# Substitutions in a minibinder against an AcrR family regulator

The target is an AcrR family transcriptional regulator from Pseudonocardiales.

Target sequence: MPRPADPVEPPWWTPRKQPTARRNLTREAIVTTALAVLREEGVDGLSMRRIAADLGTGPASLYAHVANKDELLELLVDEVMGGIEAPAVDPARWREQLTGLWVAAYQGLLANGDIARAIMARVPLGPNALRLSEAATALMVAGGVEPRTIAWSLDIISLYVVGSAVEDAVSTALARSGRDAGEYYQGIADYLAALPAERFPHLVALSAEHAQGDRDERFRFGLDLLVRGLTA

Starting binder: MTLAQELRQILRGIDAIAIPLSNRLQRVIAANAAAGGNPALEAEIRRLRRIIYPLDRVYDQIYPYYYEARLEAEANGIDDDDDDDDD

This is the structural model for those sequences.
Amino acid sequence: MPRPADPVEPPWWTPRKQPTARRNLTREAIVTTALAVLREEGVDGLSMRRIAADLGTGPASLYAHVANKDELLELLVDEVMGGIEAPAVDPARWREQLTGLWVAAYQGLLANGDIARAIMARVPLGPNALRLSEAATALMVAGGVEPRTIAWSLDIISLYVVGSAVEDAVSTALARSGRDAGEYYQGIADYLAALPAERFPHLVALSAEHAQGDRDERFRFGLDLLVRGLTA
Amino acid sequence: MTLAQELRQILRGIDAIAIPLSNRLQRVIAANAAAGGNPALEAEIRRLRRIIYPLDRVYDQIYPYYYEARLEAEANGIDDDDDDDDD
């Protein structure tokens, strides 16, 4: 019979070690240092070797706490989620509260470099991810959302949120190269407006709408569509 | 030679390249900051990172394999009397 995992942590994470008098190296110190590197240089600059150097320690000491970069990225994502507060459930305001949770998740990803790219292929299952998933589920239960819709919407909305954050990271990189997000959207609108109206009457007629709104406004619009769709 | 010893030699080979480049990168970063931003220094920073980041990734792929091999050797009573302790 396998031993039970830490009740709030995935069983594949390296078990926490108690700090010793010899050093103050902890999982928390590693995560804090790694987030600083991530914010400054992005995922490409993040390495166990770099973190060990920044902490003034050898790699063996680091690997005793975190087995590899994949585990590190999972820990970093969960730390970002740790900054999000779950609301006390108010059934009259469940949609607003649910939207607020997802907006906070989106903003947390945007504040941490290109971390969203690192999580596209991962399901976050750390203790903060579980806490927030439970909170989102409780809100939808209070809203009378059907059980299958609750379960599948967590996947769908999280994909939308992560995908939107990845798209924002691409736009930020383009802005550093001299293109801003407004120019990008206007370029799309101009291209659509120039299409042959006989062949593309609807795209031409609505082309100006593609230049409207900044990225945050567009994100919130899409999230609102998804949240409204949770009930018939 | 044990697996742990082979992997340690490989890791040391990577360090022989990466450490001097990382030291230079830190000096160029400091010089760029002192100059308040300089296009030539910024280009050098980008060039060094293009070399260092892949070396760091390879190192990170190898190190866990080395670490497990070292733990297995120690568990079997094989003492790795290496002058360089990675702790």
């Amino acid at each position: 019979m396998p031993r039970p995992a830490d009740p709030v942590e995935p069983p594949w994470w390296t078990p926490r070690k108690q700090p010793t008098a010899r050093r103050n190296l902890t999982r928390e110190a590693i995560v804090t240092t790694a987030l600083a590197v991530l914010r400054e240089e992005g995922v490409d600059g993040l390495s166990m070797r770099r973190i060990a150097a920044d902490l003034g320690t050898g790699p063996a000491s680091l690997y005793a706490h975190v087995a590899n970069k994949d585990e590190l990225l999972e820990l970093l994502v969960d730390e970002v989620m740790g900054g999000i507060e779950a609301p006390a459930v108010d059934p009259a305001r469940w949609r607003e509260q649910l939207t607020g949770l997802w907006v906070a998740a989106y903003q947390g990803l945007l504040a941490n470099g290109d971390i969203a790219r690192a999580i596209m292929a991962r399901v976050p299952l750390g203790p903060n991810a579980l806490r927030l998933s439970e909170a989102a589920t409780a809100l939808m239960v209070a809203g009378g959302v059907e059980p299958r819709t609750i379960a599948w919407s967590l996947d769908i909305i999280s994909l939308y949120v992560v995908g939107s954050a990845v798209e924002d990271a691409v736009s930020t990189a383009l802005a550093r190269s001299g293109r801003d997000a407004g120019e990008y959207y206007q370029g799309i609108a101009d291209y659509l407006a120039a299409l042959p109206a006989e062949r593309f009457p609807h795209l031409v007629a609505l082309s100006a709408e593609h230049a409207q709104g900044d990225r945050d406004e567009r994100f919130r619009f899409g999230l609102d569509l998804l949240v409204r769709g949770l009930t018939a | 030679m044990t697996l742990a010893q082979e992997l340690r030699q490989i890791l040391r080979g990577i360090d022989a390249i990466a450490i001097p480049l990382s030291n230079r990168l830190q000096r160029v970063i400091a010089a760029n900051a002192a100059a308040g931003g300089n296009p030539a220094l910024e280009a050098e920073i980008r060039r060094l990172r293009r070399i260092i980041y892949p070396l760091d990734r390879v190192y990170d792929q190898i190190y866990p394999y080395y670490y497990e091999a070292r733990l297995e050797a120690e568990a079997n009573g094989i003492d790795d009397d290496d002058d360089d302790d990675d702790d």

All structures and binding outcomes here are computed predictions, and none has been measured.

## Phenylalanine in place of Arg49, tyrosine of Asp60, isoleucine of Pro64, leucine of Tyr67

In the starting binder, the first baseline, Arg49 forms a salt bridge with target Glu41, and Asp60 hydrogen-bonds to the backbone of target Met48 and Arg49. Binder Pro64 rests on target Tyr63, while Tyr67 is peripheral.

Predicted affinity falls sharply. No reliable complex emerges, plausibly because two charged anchors disappear together.

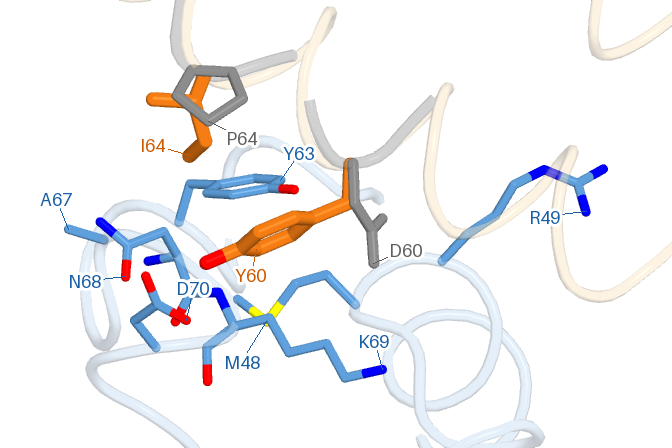
Tyrosine in place of Asp60 and isoleucine of Pro64, overlaid on the baseline pose near target Met48, Arg49 and Tyr63, with old side chains gray, new ones orange and target residues blue. The close-ups each come from a single predicted structure, whose polar contacts are dashed; the discussion ignores those that don't recur across predictions.

## Phenylalanine in place of Tyr53, leucine of Arg57, glutamate of Asp60, histidine of Asp87

Binder Tyr53 hydrogen-bonds to target Glu41 and lies against target Asp44 and Gly45. Binder Asp60 holds the target backbone, while Arg57 and Asp87 make only glancing contact.

These substitutions weaken predicted binding. The pose shifts, Phe53 has no lasting contact, and Glu60 turns to target Tyr63 and Asn68. Losing a hydroxyl and lengthening an acid may both disturb the original hydrogen bonds.

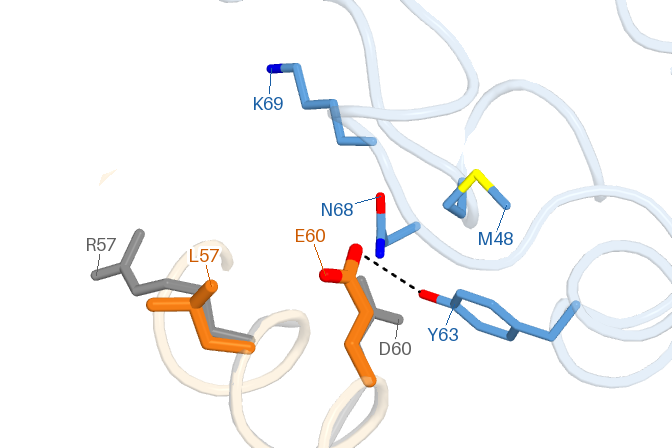
Glutamate in place of Asp60 and leucine of Arg57 near target Met48, Tyr63 and Asn68, with the old binder overlaid on the new pose.

## Isoleucine in place of Tyr53, glutamate of Asp56, arginine of Tyr63, asparagine of Asp86

Binder Tyr53 bonds to target Glu41, and Asp56 to target Ser47 and Arg49. Binder Tyr63 covers target Pro59, Ala60 and Tyr63, while Asp86 hardly participates.

The candidate is predicted to underperform the baseline badly. It finds no dependable pose, perhaps for lack of two aromatic surfaces.

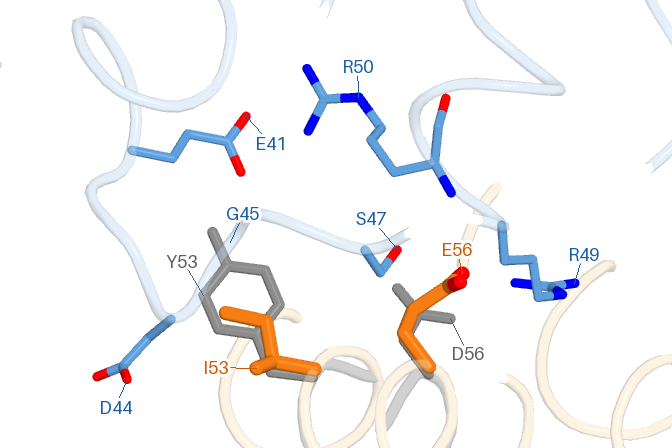
Glutamate in place of Asp56 and isoleucine of Tyr53, overlaid on the baseline pose near target Glu41, Ser47 and Arg49.

## Valine in place of Asp15, tyrosine of Ser22, asparagine of Arg57, tyrosine of Arg70

Binder Asp15 forms a salt bridge with target Arg49. Binder Ser22 and Arg57 only brush the target, and Arg70 has no steady partner.

The result is a predicted regression. Valine cannot pair with arginine, and the other substitutions add no firm contact, so the missing bridge is a likely cause.

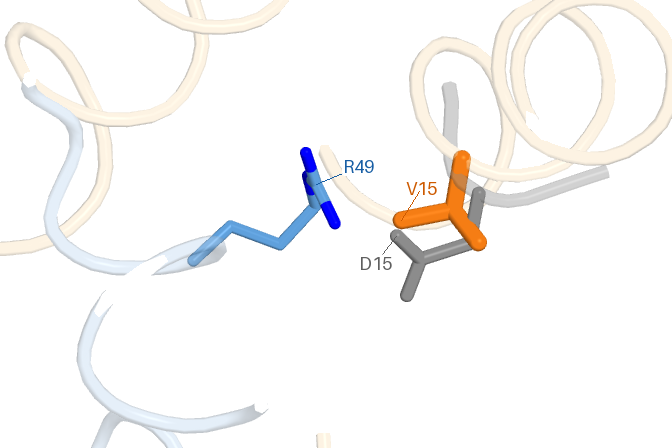
Valine in place of Asp15, with target Arg49.

## Asparagine in place of Asp56

Binder Asp56 hydrogen-bonds to target Ser47 and forms a salt bridge with target Arg49.

Next to the baseline, this candidate is predicted to bind better, and it becomes the new baseline. Asn56 lies against both residues and hydrogen-bonds to the arginine. A neutral amide may be cheaper to bury than a charge, though the contacts alone do not explain the gain.

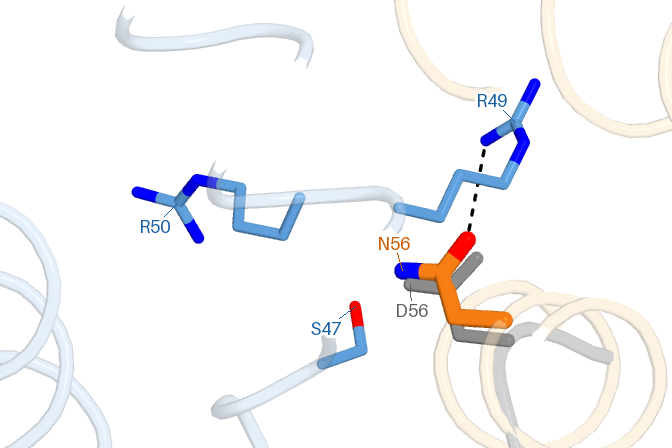
Asparagine in place of Asp56, with target Ser47, Arg49 and Arg50.

## Leucine in place of Ala18, glutamate of Ala35, aspartate of Asn56, alanine of Pro64

Binder Ala18 grazes target Arg49, Asn56 hydrogen-bonds to it, and Pro64 meets target Tyr63. Binder Ala35 makes no lasting contact.

The candidate is about as effective a binder in the prediction, so the baseline stays. Leu18 packs against target Arg49, Asp56 regains its salt bridge, and Ala64 still reaches target Tyr63. The added packing may offset the loss of asparagine.

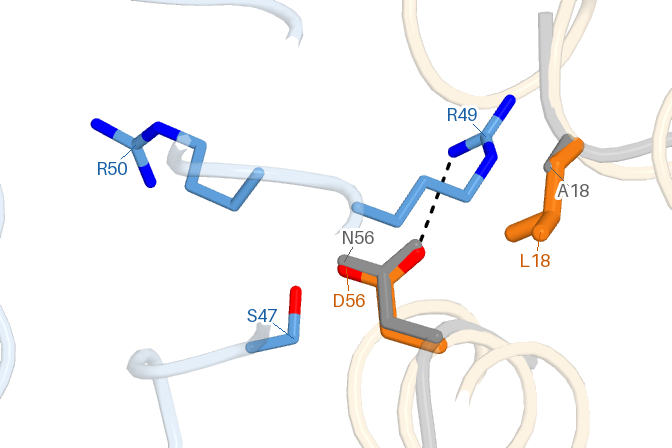
Aspartate in place of Asn56 and leucine of Ala18, with target Ser47, Arg49 and Arg50.

## Serine in place of Asp15

Binder Asp15 pairs its charge with target Arg49.

Computed affinity drops steeply. Ser15 still hydrogen-bonds to the arginine, which suggests that a neutral hydroxyl is a poor substitute for the negative charge here.

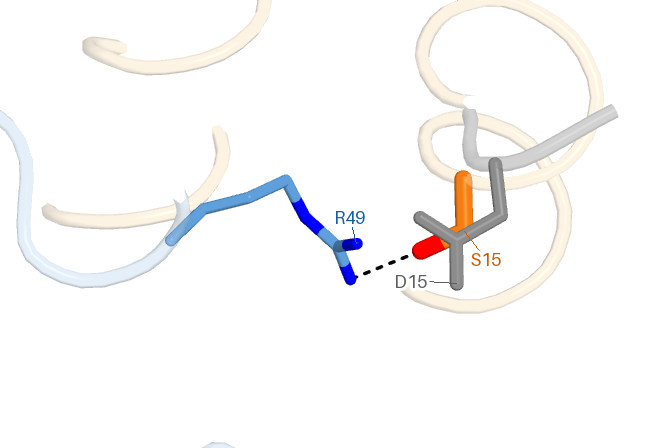
Serine in place of Asp15, with target Arg49.

## Glutamine in place of Asn56

Binder Asn56 touches target Ser47 and hydrogen-bonds to target Arg49.

The substitution makes predicted binding much weaker. Gln56 keeps only the serine contact, and binder Asp60 loses its bond to the backbone of target Arg49. One extra methylene apparently misplaces the amide and unsettles neighboring contacts.

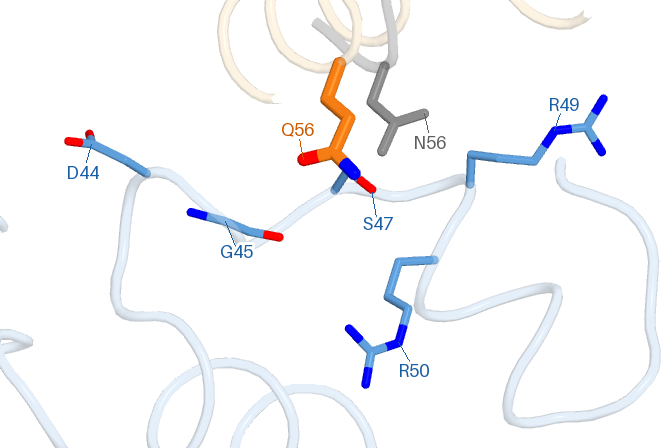
Glutamine in place of Asn56, with target Ser47, Arg49 and Arg50.

## Histidine in place of Arg49, tryptophan of Asn56, methionine of Pro64, phenylalanine of Arg70

Binder Arg49 pairs with target Glu41, Asn56 bonds to target Arg49, and Pro64 meets target Tyr63. Binder Arg70 skims target Ala60.

This set is predicted to fall far short of the baseline. No convincing complex forms. Tryptophan may be too large where even glutamine fares poorly, but its effect is not isolated.

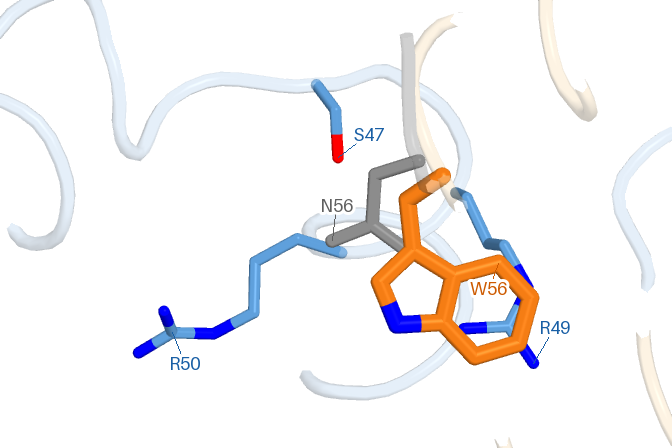
Tryptophan in place of Asn56, overlaid on the baseline pose near target Ser47, Arg49 and Arg50.

## Serine in place of Ile19, glutamine of Ser22, lysine of Gln26, phenylalanine of Tyr66

Binder Ile19 and Ser22 lightly touch target Arg49, while Gln26 and Tyr66 have no regular partners.

The prediction is an improvement, and all four substitutions enter the baseline. Ser19 hydrogen-bonds to target Arg49 and Gln22 lies against target Arg50, while Lys26 and Phe66 remain unengaged. The two new contacts on the first helix probably help, although neither is tested alone.

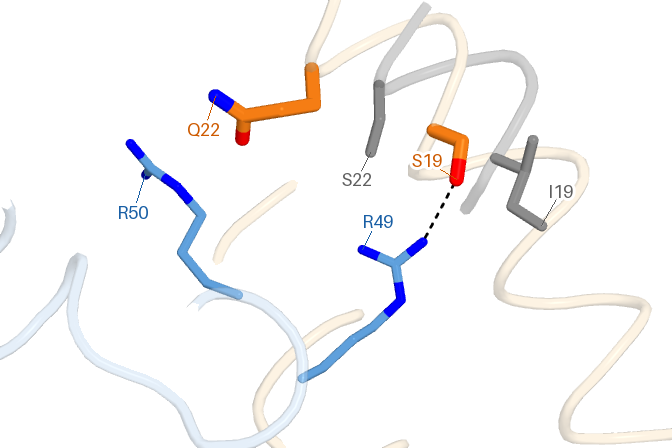
Serine in place of Ile19 and glutamine of Ser22, with target Arg49 and Arg50.

## Asparagine in place of Gln22, glutamate of Arg49, lysine of Tyr59, isoleucine of Tyr63

Binder Gln22 contacts target Arg50, and binder Arg49 contacts target Glu41. Binder Tyr59 spans target Arg49 and Pro59, while binder Tyr63 covers target Pro59, Ala60 and Tyr63.

Against the baseline, the candidate is expected to bind far worse. Its pose is unresolved. Two rings are lost, and both new charges could face like charges on the target.

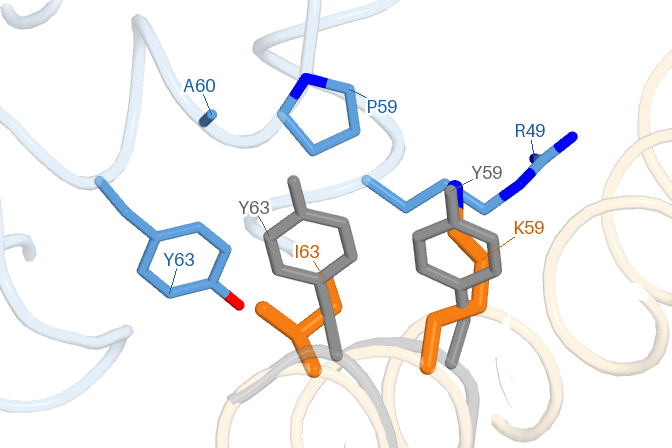
Isoleucine in place of Tyr63 and lysine of Tyr59, overlaid on the baseline pose near target Arg49, Pro59, Ala60 and Tyr63.

## Proline in place of Asp15, glutamine of Asn56, methionine of Tyr63, isoleucine of Asp85

Binder Asp15 and Asn56 both hold target Arg49. Binder Tyr63 packs around target Ala60, which Asp85 merely brushes.

The candidate is a much weaker binder in the model, with no trustworthy pose. Removing Asp15 and introducing Gln56 are each costly alone, and proline may also distort the first helix.

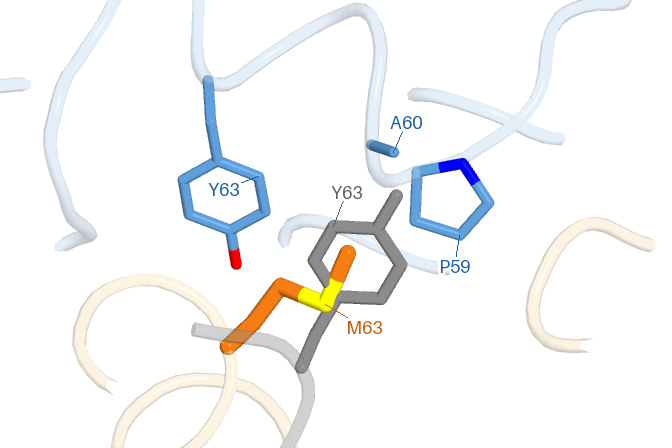
Methionine in place of Tyr63, with target Pro59, Ala60 and Tyr63.

## Serine in place of Gln22, arginine of Tyr53, aspartate of Asn56, phenylalanine of Tyr59

Binder Gln22 touches target Arg50, Tyr53 bonds to target Glu41, and Asn56 and Tyr59 both contact target Arg49.

Predicted affinity decreases. Yet Arg53 and Asp56 form salt bridges with target Glu41 and Arg49, Ser22 bonds to that arginine, and Phe59 preserves the ring's packing. Binder Arg49 does leave target Glu41, but the contacts give no clear explanation.

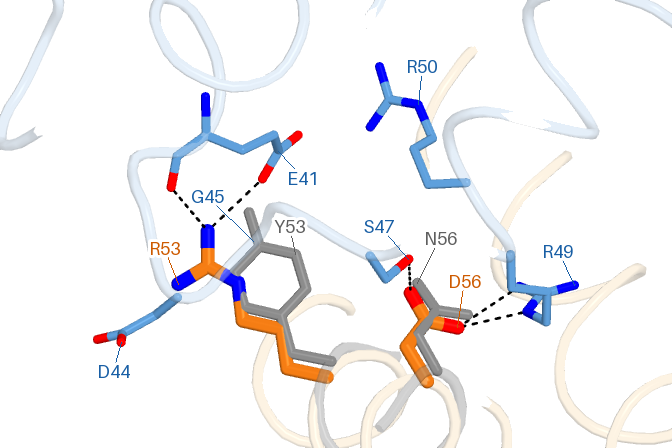
Arginine in place of Tyr53 and aspartate of Asn56, with target Glu41, Ser47 and Arg49.

## Tyrosine in place of Asp60

Binder Asp60 sits against target Ser47 and Met48 and hydrogen-bonds to the backbone of target Met48 and Arg49.

This substitution greatly weakens predicted binding, leaving no credible pose. A short carboxylate suits the backbone NH groups at the start of a helix, and a bulky ring probably cannot take over that role.

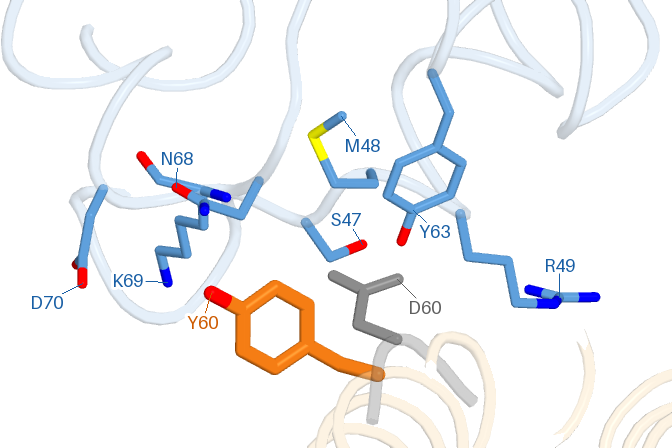
Tyrosine in place of Asp60, overlaid on the baseline pose near target Ser47, Met48 and Arg49.

## Threonine in place of Ser19, glutamate of Gln22, aspartate of Asn56, tryptophan of Tyr63

Binder Ser19 and Asn56 hydrogen-bond to target Arg49, and Gln22 touches target Arg50. Binder Tyr63 covers target Pro59, Ala60 and Tyr63.

The set roughly matches the baseline in predicted binding and is not adopted. Glu22 and Asp56 form salt bridges with target Arg49, perhaps offsetting lost hydrogen bonds. Trp63 covers the same patch, suggesting that another aromatic ring can fit.

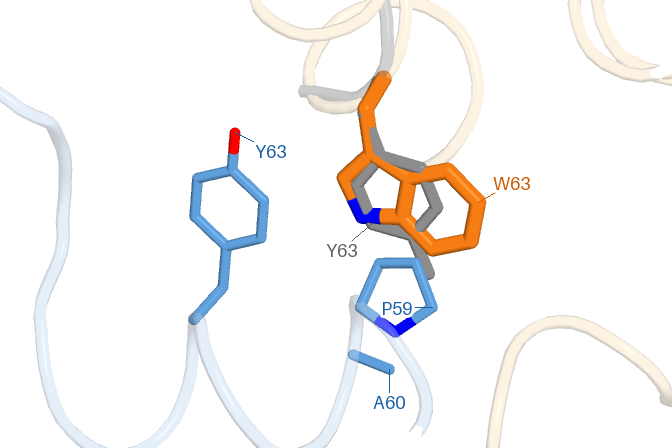
Tryptophan in place of Tyr63, with target Pro59, Ala60 and Tyr63.

## The resulting design

The best design carries Ser19, Gln22, Lys26, Asn56 and Phe66. It is predicted to bind far better than the starting binder, with a confidently modeled interface.

Final binder: MTLAQELRQILRGIDAIASPLQNRLKRVIAANAAAGGNPALEAEIRRLRRIIYPLNRVYDQIYPYFYEARLEAEANGIDDDDDDDDD

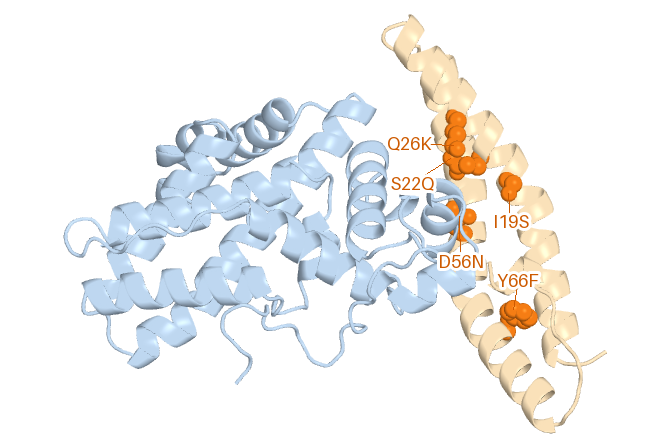
The whole complex, with the target pale blue, the binder pale orange and side chains that differ from the start as orange spheres.

## What the predictions favor

The predictions favor surrounding target Arg49 with an acid at binder position 15, a compact amide at 56 and aspartate at 60 to hold the backbone. Single substitutions support these three choices. Evidence from combined changes also favors small, polar Ser19 beside that arginine and Gln22 against target Arg50.

On either side, the favored design keeps binder Arg49 and Tyr53 against target Glu41, and aromatic rings at binder positions 59 and 63 over the patch around target Pro59. Binder position 64 meets target Tyr63 with either proline or alanine.

The predictions argue against neutralizing position 15, lengthening the side chains at 56 or 60, or removing the interface rings. Extra salt bridges alone do not ensure stronger predicted binding.